# Substitutions in an antibody Fv modelled against a bacterial lipoyl-binding domain-containing protein

The target was a bacterial lipoyl-binding domain-containing protein: MPNTVIKMPQLGESVAEGTIGRWLKKPGDRVERDEPLVEIQTDKVNAEVPSPVAGILQQILLPEGTTASVKTDMAIIGDESPDAASPPSASDAPGAQGPEGTTSQRTPLRRRR

Starting Fv (heavy chain H: and light chain L:, each numbered sequentially): VH: DVQLKQSGPGLVQPSQSLSITCTVSGFSLTNSGIHWVRQSPGKGLEWLGVILSGGETHYNAAFISRLTISKDNSKSQVFFKMNSLQANDTGIYYCGRQAYAIGLDYWGQGTSVTVSS VL: DIQMTQTTSSLSASLGDRVTISCRASQDIRSYLNWYQQKPDGTVKLLIYYASRLASGVPSRFSGSGSGTDYSLTISNLEQEDIATYFCQQGYQFPLTFGGGTKLEIK

The predicted pose of the binder on its target:
């Protein structure tokens, strides 16, 4: 299945751009349909943009603080395919905190090929 | 598989322009952004700019007055042009594919650029 | 602009050793920190993204940790192929910025 591209929404009739305020999910996270992904700030309103699908957040395309036009690509959500990053919780050893090793990663897909 | 291949001249005269073409395969430019980074002995790795999948560009403010990044999706090519080169622009110039949390998962082989004095 | 500092410019270690390379950001980058390996021939590979997540195809002897302003890359059980220069990079805001690199040599 093709990846889903999340685009900068039009948050008002006269709003032509928005600024990434804060990413609420990170690459490799599982997201549910309607789960908030990112806060967008505009001249008139601030809003959270939800995911239209369930899947894995594979990429963040715009860093926090970036201003971009309506319809600019902001993120990529992958299908729940087996090439998603290893489950983060399954790779952590209890008591070994530090990096999440071994399970791998990526979000990466998509991209991919 | 994913590859980024770079071409362009390696020796440039002062005040001339540098043009590098990054040709990609194994993925579509409509699905991925392409960054440009250079590496020099005096300044290490420096980010120069990006062209996003939809064609929007963002540039490092230090280079914005003389740098243009563009692309042709149908040819799988990204074009890097930097004007008014001086000796301190000598270095290795890379293109890289955006992935994950604004990282570069695949890099071109690099274009070694010498600005002769 | 966010400055990324790797205070150790070079490091020597023996095969089988465990080494840790440090990287500090001039401000909180909320774990938007990537690690790269540059081999002597100039080839660059992404190792770790988002501070601690392993990129595809990277051996599990590489791991990353840290948060806020302080991050590290750990390489366990060093192998000959790990001779390279290692760079950190923040993806928190444009312009993207890199650390100065840490060259790893096997003695």
């Amino acid at each position: 299945m093709p990846n889903t591209v999340i685009k900068m929404p039009q948050l008002g009739e006269s709003v032509a751009e928005g600024t990434i305020g804060r990413w609420l999910k990170k690459p490799g996270d599982r997201v549910e349909r309607d789960e908030p992904l990112v806060e967008i700030q505009t001249d008139k309103v601030n809003a959270e943009v939800p995911s239209p699908v369930a899947g894995i957040l594979q990429q963040i395309l715009l860093p926090e603080g970036t201003t971009a036009s309506v319809k600019t690509d902001m993120a990529i959500i992958g299908d729940e395919s087996p090439d998603a990053a290893s489950p983060p919780s399954a790779s952590d050893a209890p008591g070994a905190q530090g990096p999440e090793g071994t399970t791998s990663q990526r979000t990466p897909l998509r991209r991919r090929r | 598989d994913v590859q980024l291949k770079q071409s362009g001249p390696g020796l440039v005269q002062p005040s001339q322009s540098l043009s590098i073409t990054c040709t990609v395969s194994g993925f579509s430019l409509t699905n991925s952004g392409i960054h440009w980074v250079r590496q020099s002995p005096g300044k290490g790795l420096e980010w120069l700019g990006v062209i996003l999948s939809g064609g929007e560009t963002h540039y490092n403010a230090a280079f914005i007055s003389r740098l243009t990044i563009s692309k042709d999706n149908s040819k799988s090519q990204v074009f890097f042009k930097m004007n008014s080169l001086q000796a301190n622009d000598t270095g290795i110039y890379y293109c890289g594919r955006q992935a994950y949390a604004i990282g570069l998962d695949y890099w071109g082989q690099g274009t070694s650029v010498t600005v002769s004095s | 602009d966010i400055q990324m500092t790797q205070t150790t410019s070079s490091l020597s270690a023996s095969l089988g050793d465990r080494v840790t390379i440090s990287c500090r950001a001039s401000q909180d980058i909320r774990s938007y920190l990537n690690w790269y390996q540059q081999k002597p021939d100039g080839t660059v590979k992404l190792l770790i993204y988002y501070a601690s997540r392993l990129a595809s195809g990277v051996p599990s002897r590489f791991s990353g940790s840290g948060s806020g302003t302080d991050y590290s890359l750990t390489i366990s059980n060093l192998e000959q192929e790990d001779i390279a220069t290692y760079f950190c990079q923040q993806g928190y805001q444009f312009p993207l910025t890199f650390g100065g690199g840490t060259k790893l040599e096997i003695k």

All structures and binding effects described here were predicted by computation, not measured in a laboratory.

## Design 1: I to W at H:102, Y to Q at L:50

The starting Fv, the first baseline, received I to W at position H:102 and Y to Q at position L:50. H:I102 had rested against target I60, L61, L62 and P63, and L:Y50 against target K26. Predicted affinity for this variant fell sharply. It could not be placed reliably on the target. Tryptophan may have been too bulky for this hydrophobic stretch, although neither substitution was isolated.

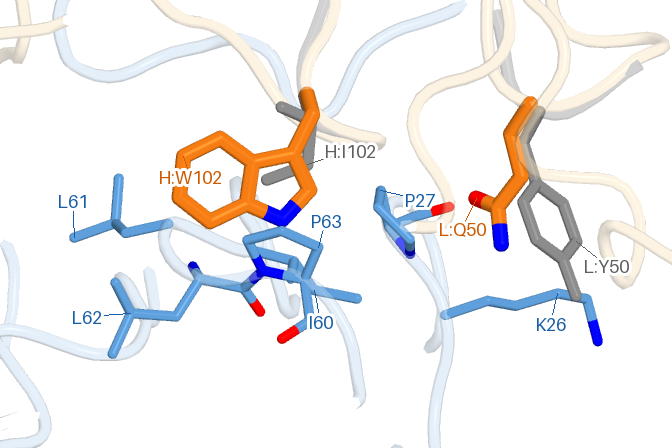
Substitutions to H:W102 and L:Q50 overlaid on the earlier pose, with old side chains gray, new ones orange and target K26, P27 and I60 to P63 blue. Dashes in these pictures mark polar contacts in a single prediction; a bond that most other predictions lack is treated as absent in the text.

## Design 2: Y to H at L:92

Y to H at position L:92 replaced a tyrosine that lay against target E64 and hydrogen-bonded to it, including backbone to backbone. Introduced into the baseline, it produced a gain in predicted binding and was carried forward. The histidine only grazed target P63 and E64, but the binder shifted and H:Q98 gained a hydrogen bond to the target I60 backbone. The smaller ring may have allowed better seating elsewhere.

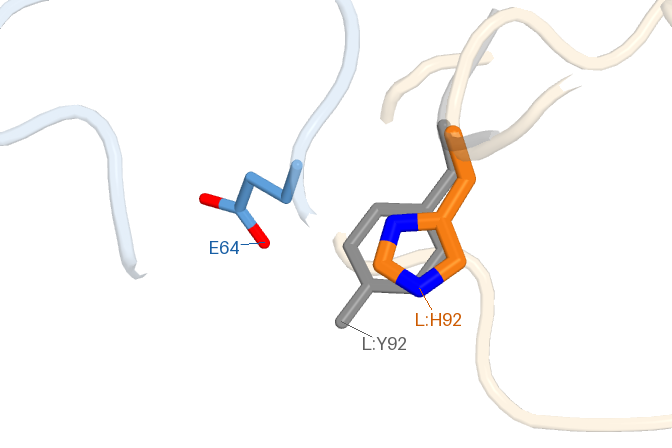
Y to H at position L:92, beside target E64.

## Design 3: R to G at L:30, Y to F at L:49, G to F at L:91

This design combined R to G at position L:30, Y to F at L:49 and G to F at L:91. L:R30 had formed a salt bridge with target E64, near the like-charged R22 and K26. L:Y49 had hydrogen-bonded to target D83, and L:G91 had skimmed target P63. In this variant, the modelled interaction was greatly weakened. No dependable complex emerged; lost polar contacts or crowding near P63 could have been responsible.

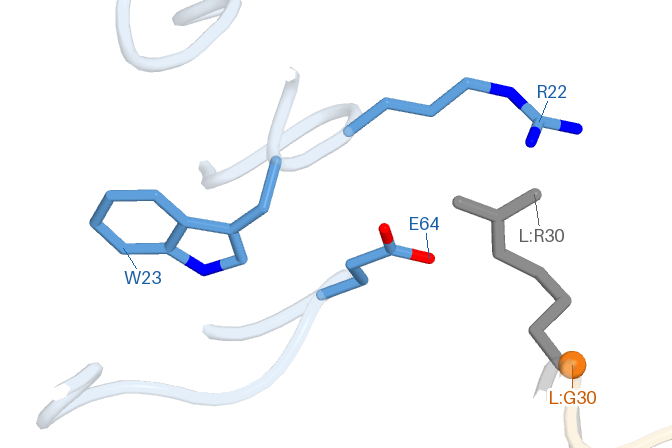
R to G at position L:30, overlaid on the earlier pose near target R22, W23 and E64.

## Design 4: Y to N at H:100

Y to N at position H:100 replaced a residue that touched target P82 and hydrogen-bonded to the backbones of I60 and P82. Once it was introduced, the Fv became a weaker predicted binder. In a shifted pose, asparagine contacted target P27 and Q59 and bonded to the Q58 backbone. H:I102 and L:Y50 gained contacts, apparently too little to offset those lost by the tyrosine, H:Q98 and H:A101.

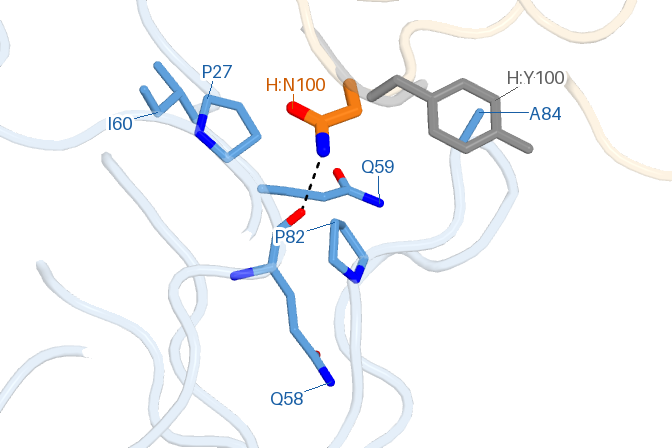
Y to N at position H:100 near target Q58, Q59, I60 and P82, with the old binder overlaid on the new pose.

## Design 5: I to Y at H:102, R to T at L:53

I to Y at position H:102 accompanied R to T at L:53. The isoleucine had contacted target I60, L62 and P63, while the arginine had bonded to the target P27 backbone and paired with D29. Predicted affinity dropped steeply, and no binding orientation could be assigned with confidence. An oversized ring, the missing salt bridge or both may have contributed.

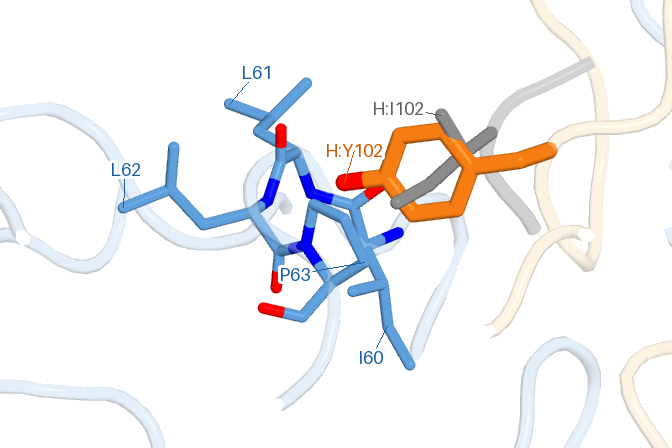
I to Y at position H:102, with target I60 to P63.

## Design 6: I to M at H:102, Y to H at L:49

I to M at position H:102 and Y to H at L:49 altered the residues facing the target's hydrophobic stretch and D83, respectively. Introduced into the baseline, they produced a large loss in computed binding. The binder's placement became uncertain. Flexible methionine may have been a poor match for branched isoleucine, but histidine could also have lost the D83 hydrogen bond.

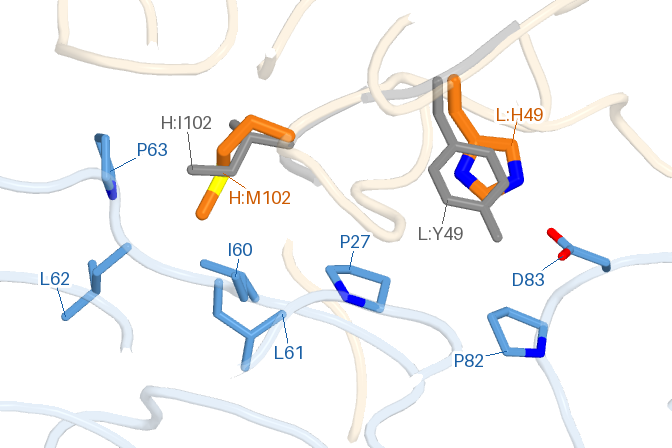
Substitutions to H:M102 and L:H49, overlaid on the earlier pose near target I60 to P63, P82 and D83.

## Design 7: I to G at H:102

I to G at position H:102 removed the side chain lying against target I60, L62 and P63. In this variant, the predicted interaction was severely weakened, and no credible pose remained. Made alone, this substitution suggested that isoleucine served as a hydrophobic anchor.

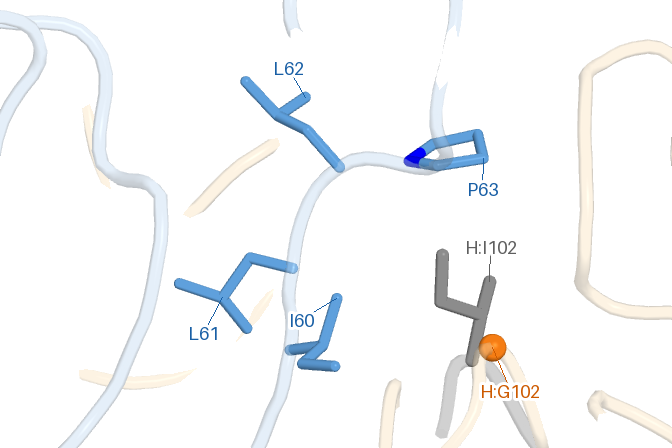
I to G at position H:102, overlaid on the earlier pose beside target I60 to P63.

## Design 8: E to Y at H:56, I to E at H:102, F to M at L:94

E to Y at position H:56 came with I to E at H:102 and F to M at L:94. On the target, H:E56 had touched T72, H:I102 the hydrophobic stretch, and L:F94 P63 and T66. With these substitutions, the Fv became a far weaker predicted binder. Its contacts could not be resolved. A charge at the hydrophobic anchor was a plausible cause, though not an isolated one.

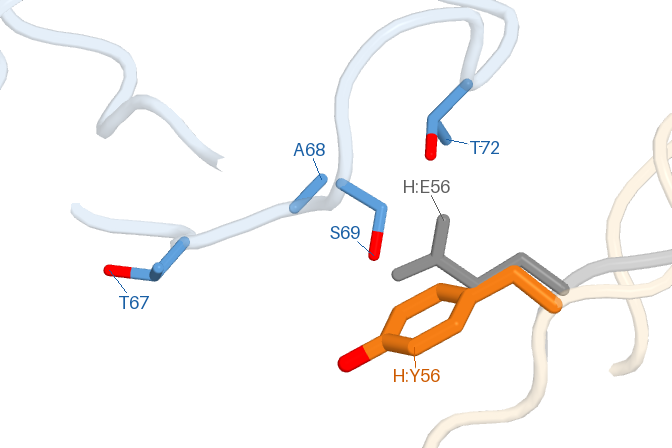
E to Y at position H:56, overlaid on the earlier pose near target T67, A68, S69 and T72.

## Design 9: Y to R at L:50

Y to R at position L:50 replaced a ring resting against target K26. Predicted affinity went down. Arginine kept that contact, bonded to the target P27 backbone and formed a salt bridge with D29. However, the pose shifted, L:R53 lost those same polar contacts, and H:Q98 lost its bond to target I60. The new arginine seemingly just displaced its neighbor.

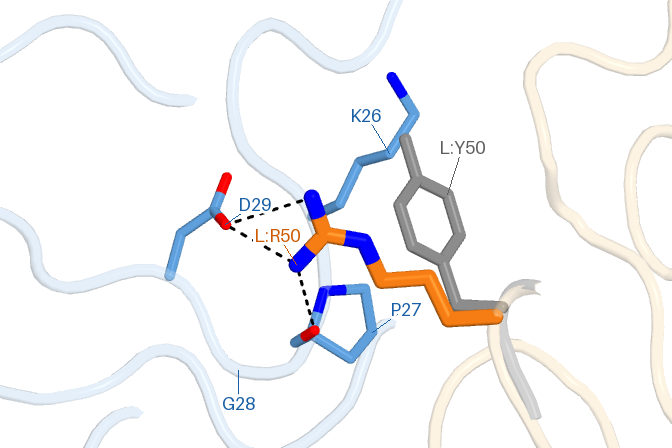
Y to R at position L:50 near target K26 to D29, with the old binder overlaid on the new pose.

## Design 10: G to F at H:33, S to T at H:53, A to S at H:99

This design carried G to F at position H:33, S to T at H:53 and A to S at H:99. H:G33 had lacked stable target contacts, H:S53 had hydrogen-bonded to target D73, and H:A99 had brushed target Q59. Together, the substitutions produced a large gain in predicted binding, giving a new baseline.

H:F33 settled against target L61 and L62, while the other two positions kept their contacts. The binder shifted: H:E56 exchanged packing against target T72 for hydrogen bonds to S69, and H:Q98 lost its I60 bond and L61 packing. Covering the leucines with an aromatic ring plausibly helped, although this was not tested alone.

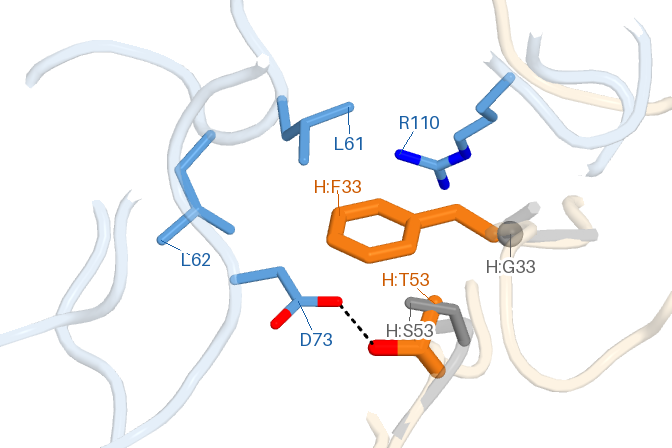
Substitutions to H:F33 and H:T53 near target L61, L62 and D73, with the old binder overlaid on the new pose.

## Design 11: G to N at H:54, Y to N at H:100

G to N at position H:54 was paired with Y to N at H:100. The glycine had made no persistent contact, and the tyrosine by now only grazed target Q59. The modelled interaction was strengthened, and this design became the baseline. In an adjusted pose, H:N54 hydrogen-bonded to target T72 and H:N100 lay against target Q59. Tyrosine was perhaps cheaper to replace than in design 4, its backbone bonds being already gone, or the T72 bond outweighed the cost.

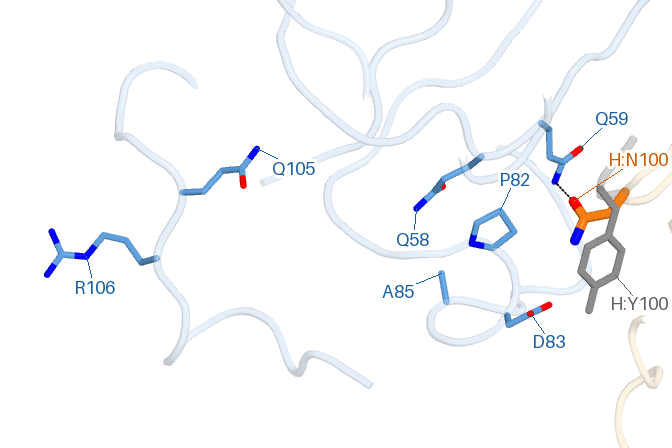
Y to N at position H:100, with target Q58, Q59, P82 and D83.

## Design 12: F to G at H:33, N to G at H:54, H to Y at L:92

F to G at position H:33, N to G at H:54 and H to Y at L:92 restored starting residues. The outgoing side chains had engaged the target's L61 and L62 pair, T72 and E64, respectively. Once reverted, the Fv became a much weaker predicted binder. The leucine contacts and the H:N54 bond disappeared as the pose moved. A regained hydrogen bond to E64 and contact between H:H58 and target T66 apparently could not compensate.

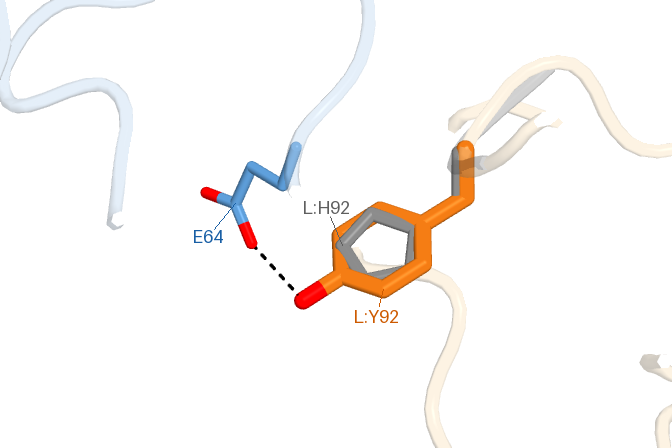
H to Y at position L:92 beside target E64, with the old binder overlaid on the new pose.

## Design 13: Y to D at L:50, F to S at L:94

Y to D at position L:50 and F to S at L:94 replaced one ring lying on target P27 and another on target P63 and T66. Predicted affinity fell greatly, leaving no trustworthy arrangement of the complex. Aromatic rings stack well against proline, and small polar residues probably could not replace one or both.

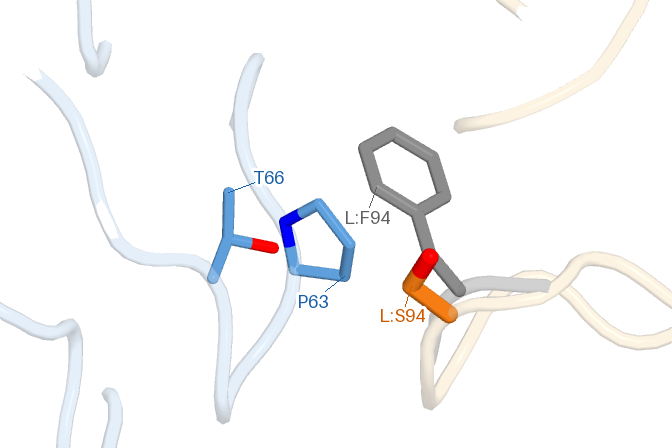
F to S at position L:94, overlaid on the earlier pose near target P63 and T66.

## Design 14: T to G at H:30, S to E at H:99, N to D at H:100

T to G at position H:30 joined S to E at H:99 and N to D at H:100. H:T30 had made no lasting contact, H:S99 had skimmed target Q59 and P88, and H:N100 had rested on Q59. Introduced into the baseline, the set produced a loss in computed binding. The pose shifted, H:D100 hydrogen-bonded to Q59, H:E99 grazed target Q59 and L61, and H:I102 and L:R53 gained packing. These contacts did not explain the loss.

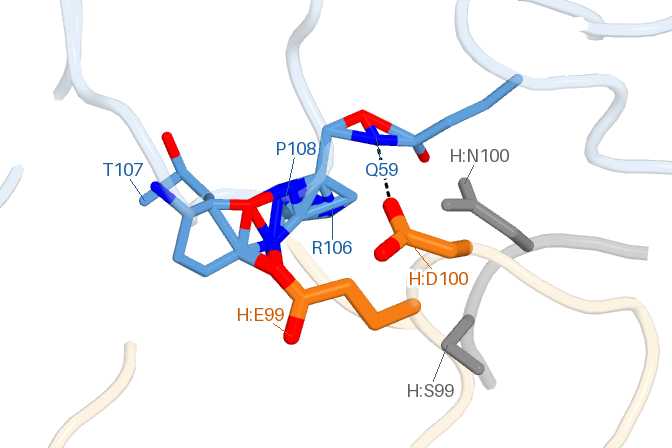
Substitutions to H:D100 and H:E99 near target Q59 and R106, with the old binder overlaid on the new pose.

## Design 15: L to W at H:52, S to Q at H:99

L to W at position H:52 came with S to Q at H:99. The leucine had contacted target L62, and the serine had lightly touched target Q59 and P88. The predicted interaction was greatly weakened. Tryptophan reached target L62, T66, A68 and T72, while glutamine remained marginal. H:I102 and L:Y32 gained packing, but H:E56 lost its bonds to target T72 and the S69 backbone. The larger ring may have disrupted this polar network.

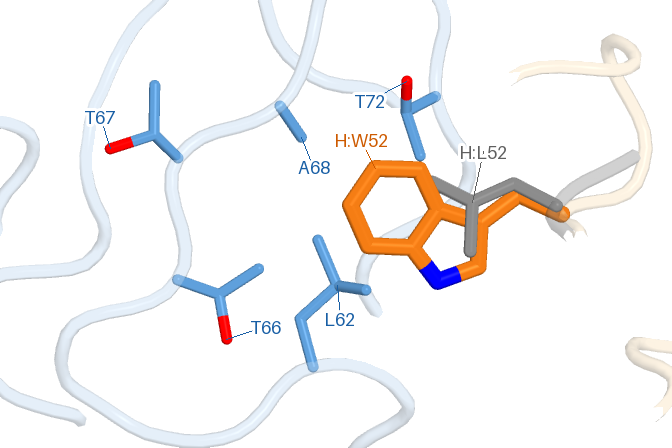
L to W at position H:52 near target L62, T66, A68 and T72, with the old binder overlaid on the new pose.

## Design 16: F to I at H:27, N to D at H:100, Y to Q at H:106

This design combined F to I at position H:27, N to D at H:100 and Y to Q at H:106. Only H:N100 had steadily touched the target, at Q59. The Fv became neither a tighter nor a weaker predicted binder, and the baseline was retained. In a shifted pose, aspartate again hydrogen-bonded to Q59. Its apparent tolerance here hinted that the loss in design 14 involved H:99 or H:30.

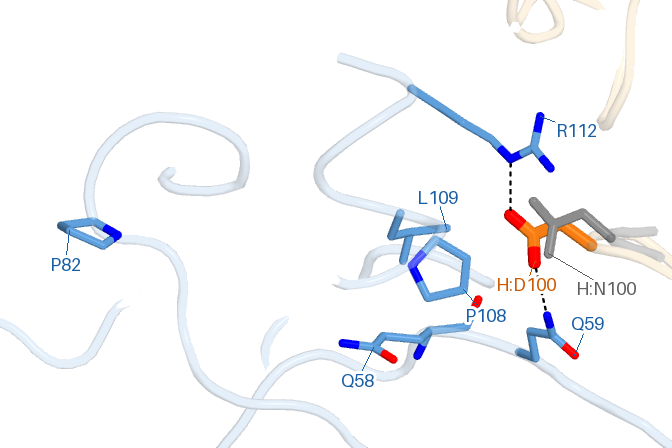
N to D at position H:100, with target Q58, Q59 and P82.

## The final design and what the predictions favored

Design 11 was best overall, with a confidently modelled interface and far better predicted binding than the start. It carried H:F33, H:T53, H:N54, H:S99, H:N100 and L:H92.

Final sequence: VH: DVQLKQSGPGLVQPSQSLSITCTVSGFSLTNSFIHWVRQSPGKGLEWLGVILTNGETHYNAAFISRLTISKDNSKSQVFFKMNSLQANDTGIYYCGRQSNAIGLDYWGQGTSVTVSS VL: DIQMTQTTSSLSASLGDRVTISCRASQDIRSYLNWYQQKPDGTVKLLIYYASRLASGVPSRFSGSGSGTDYSLTISNLEQEDIATYFCQQGHQFPLTFGGGTKLEIK

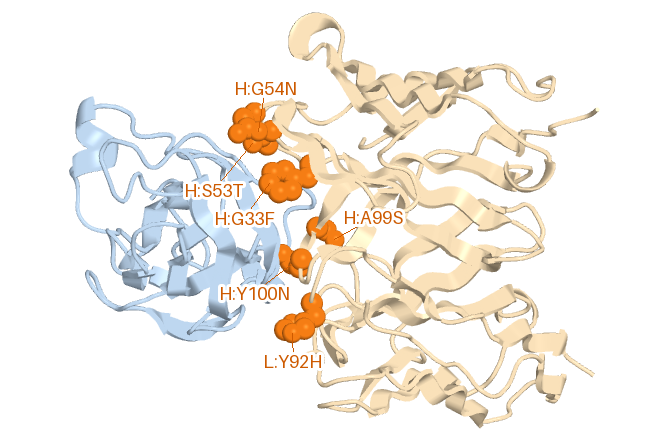
The final complex, with the target pale blue, the binder pale orange and side chains differing from the start as orange spheres.

The predictions favored hydrophobic coverage of target L61 to P63, with isoleucine at H:102, leucine at H:52 and aromatic rings at H:33 and L:94. Beside this core, they favored hydrogen-bonding side chains at H:53, H:54 and H:56, facing target D73, T72 and S69. In the light chain, histidine was preferred to tyrosine at L:92, while the best design kept L:Y32, L:Y50 and L:R53 at target P27 and L:R30 paired with target E64.

The predictions argued against replacing H:I102 or L:Y50 and, less directly, against bulk at H:52 or long side chains at H:99. Added contacts did not reliably improve predicted binding, particularly when they cost a neighbor its hydrogen bonds.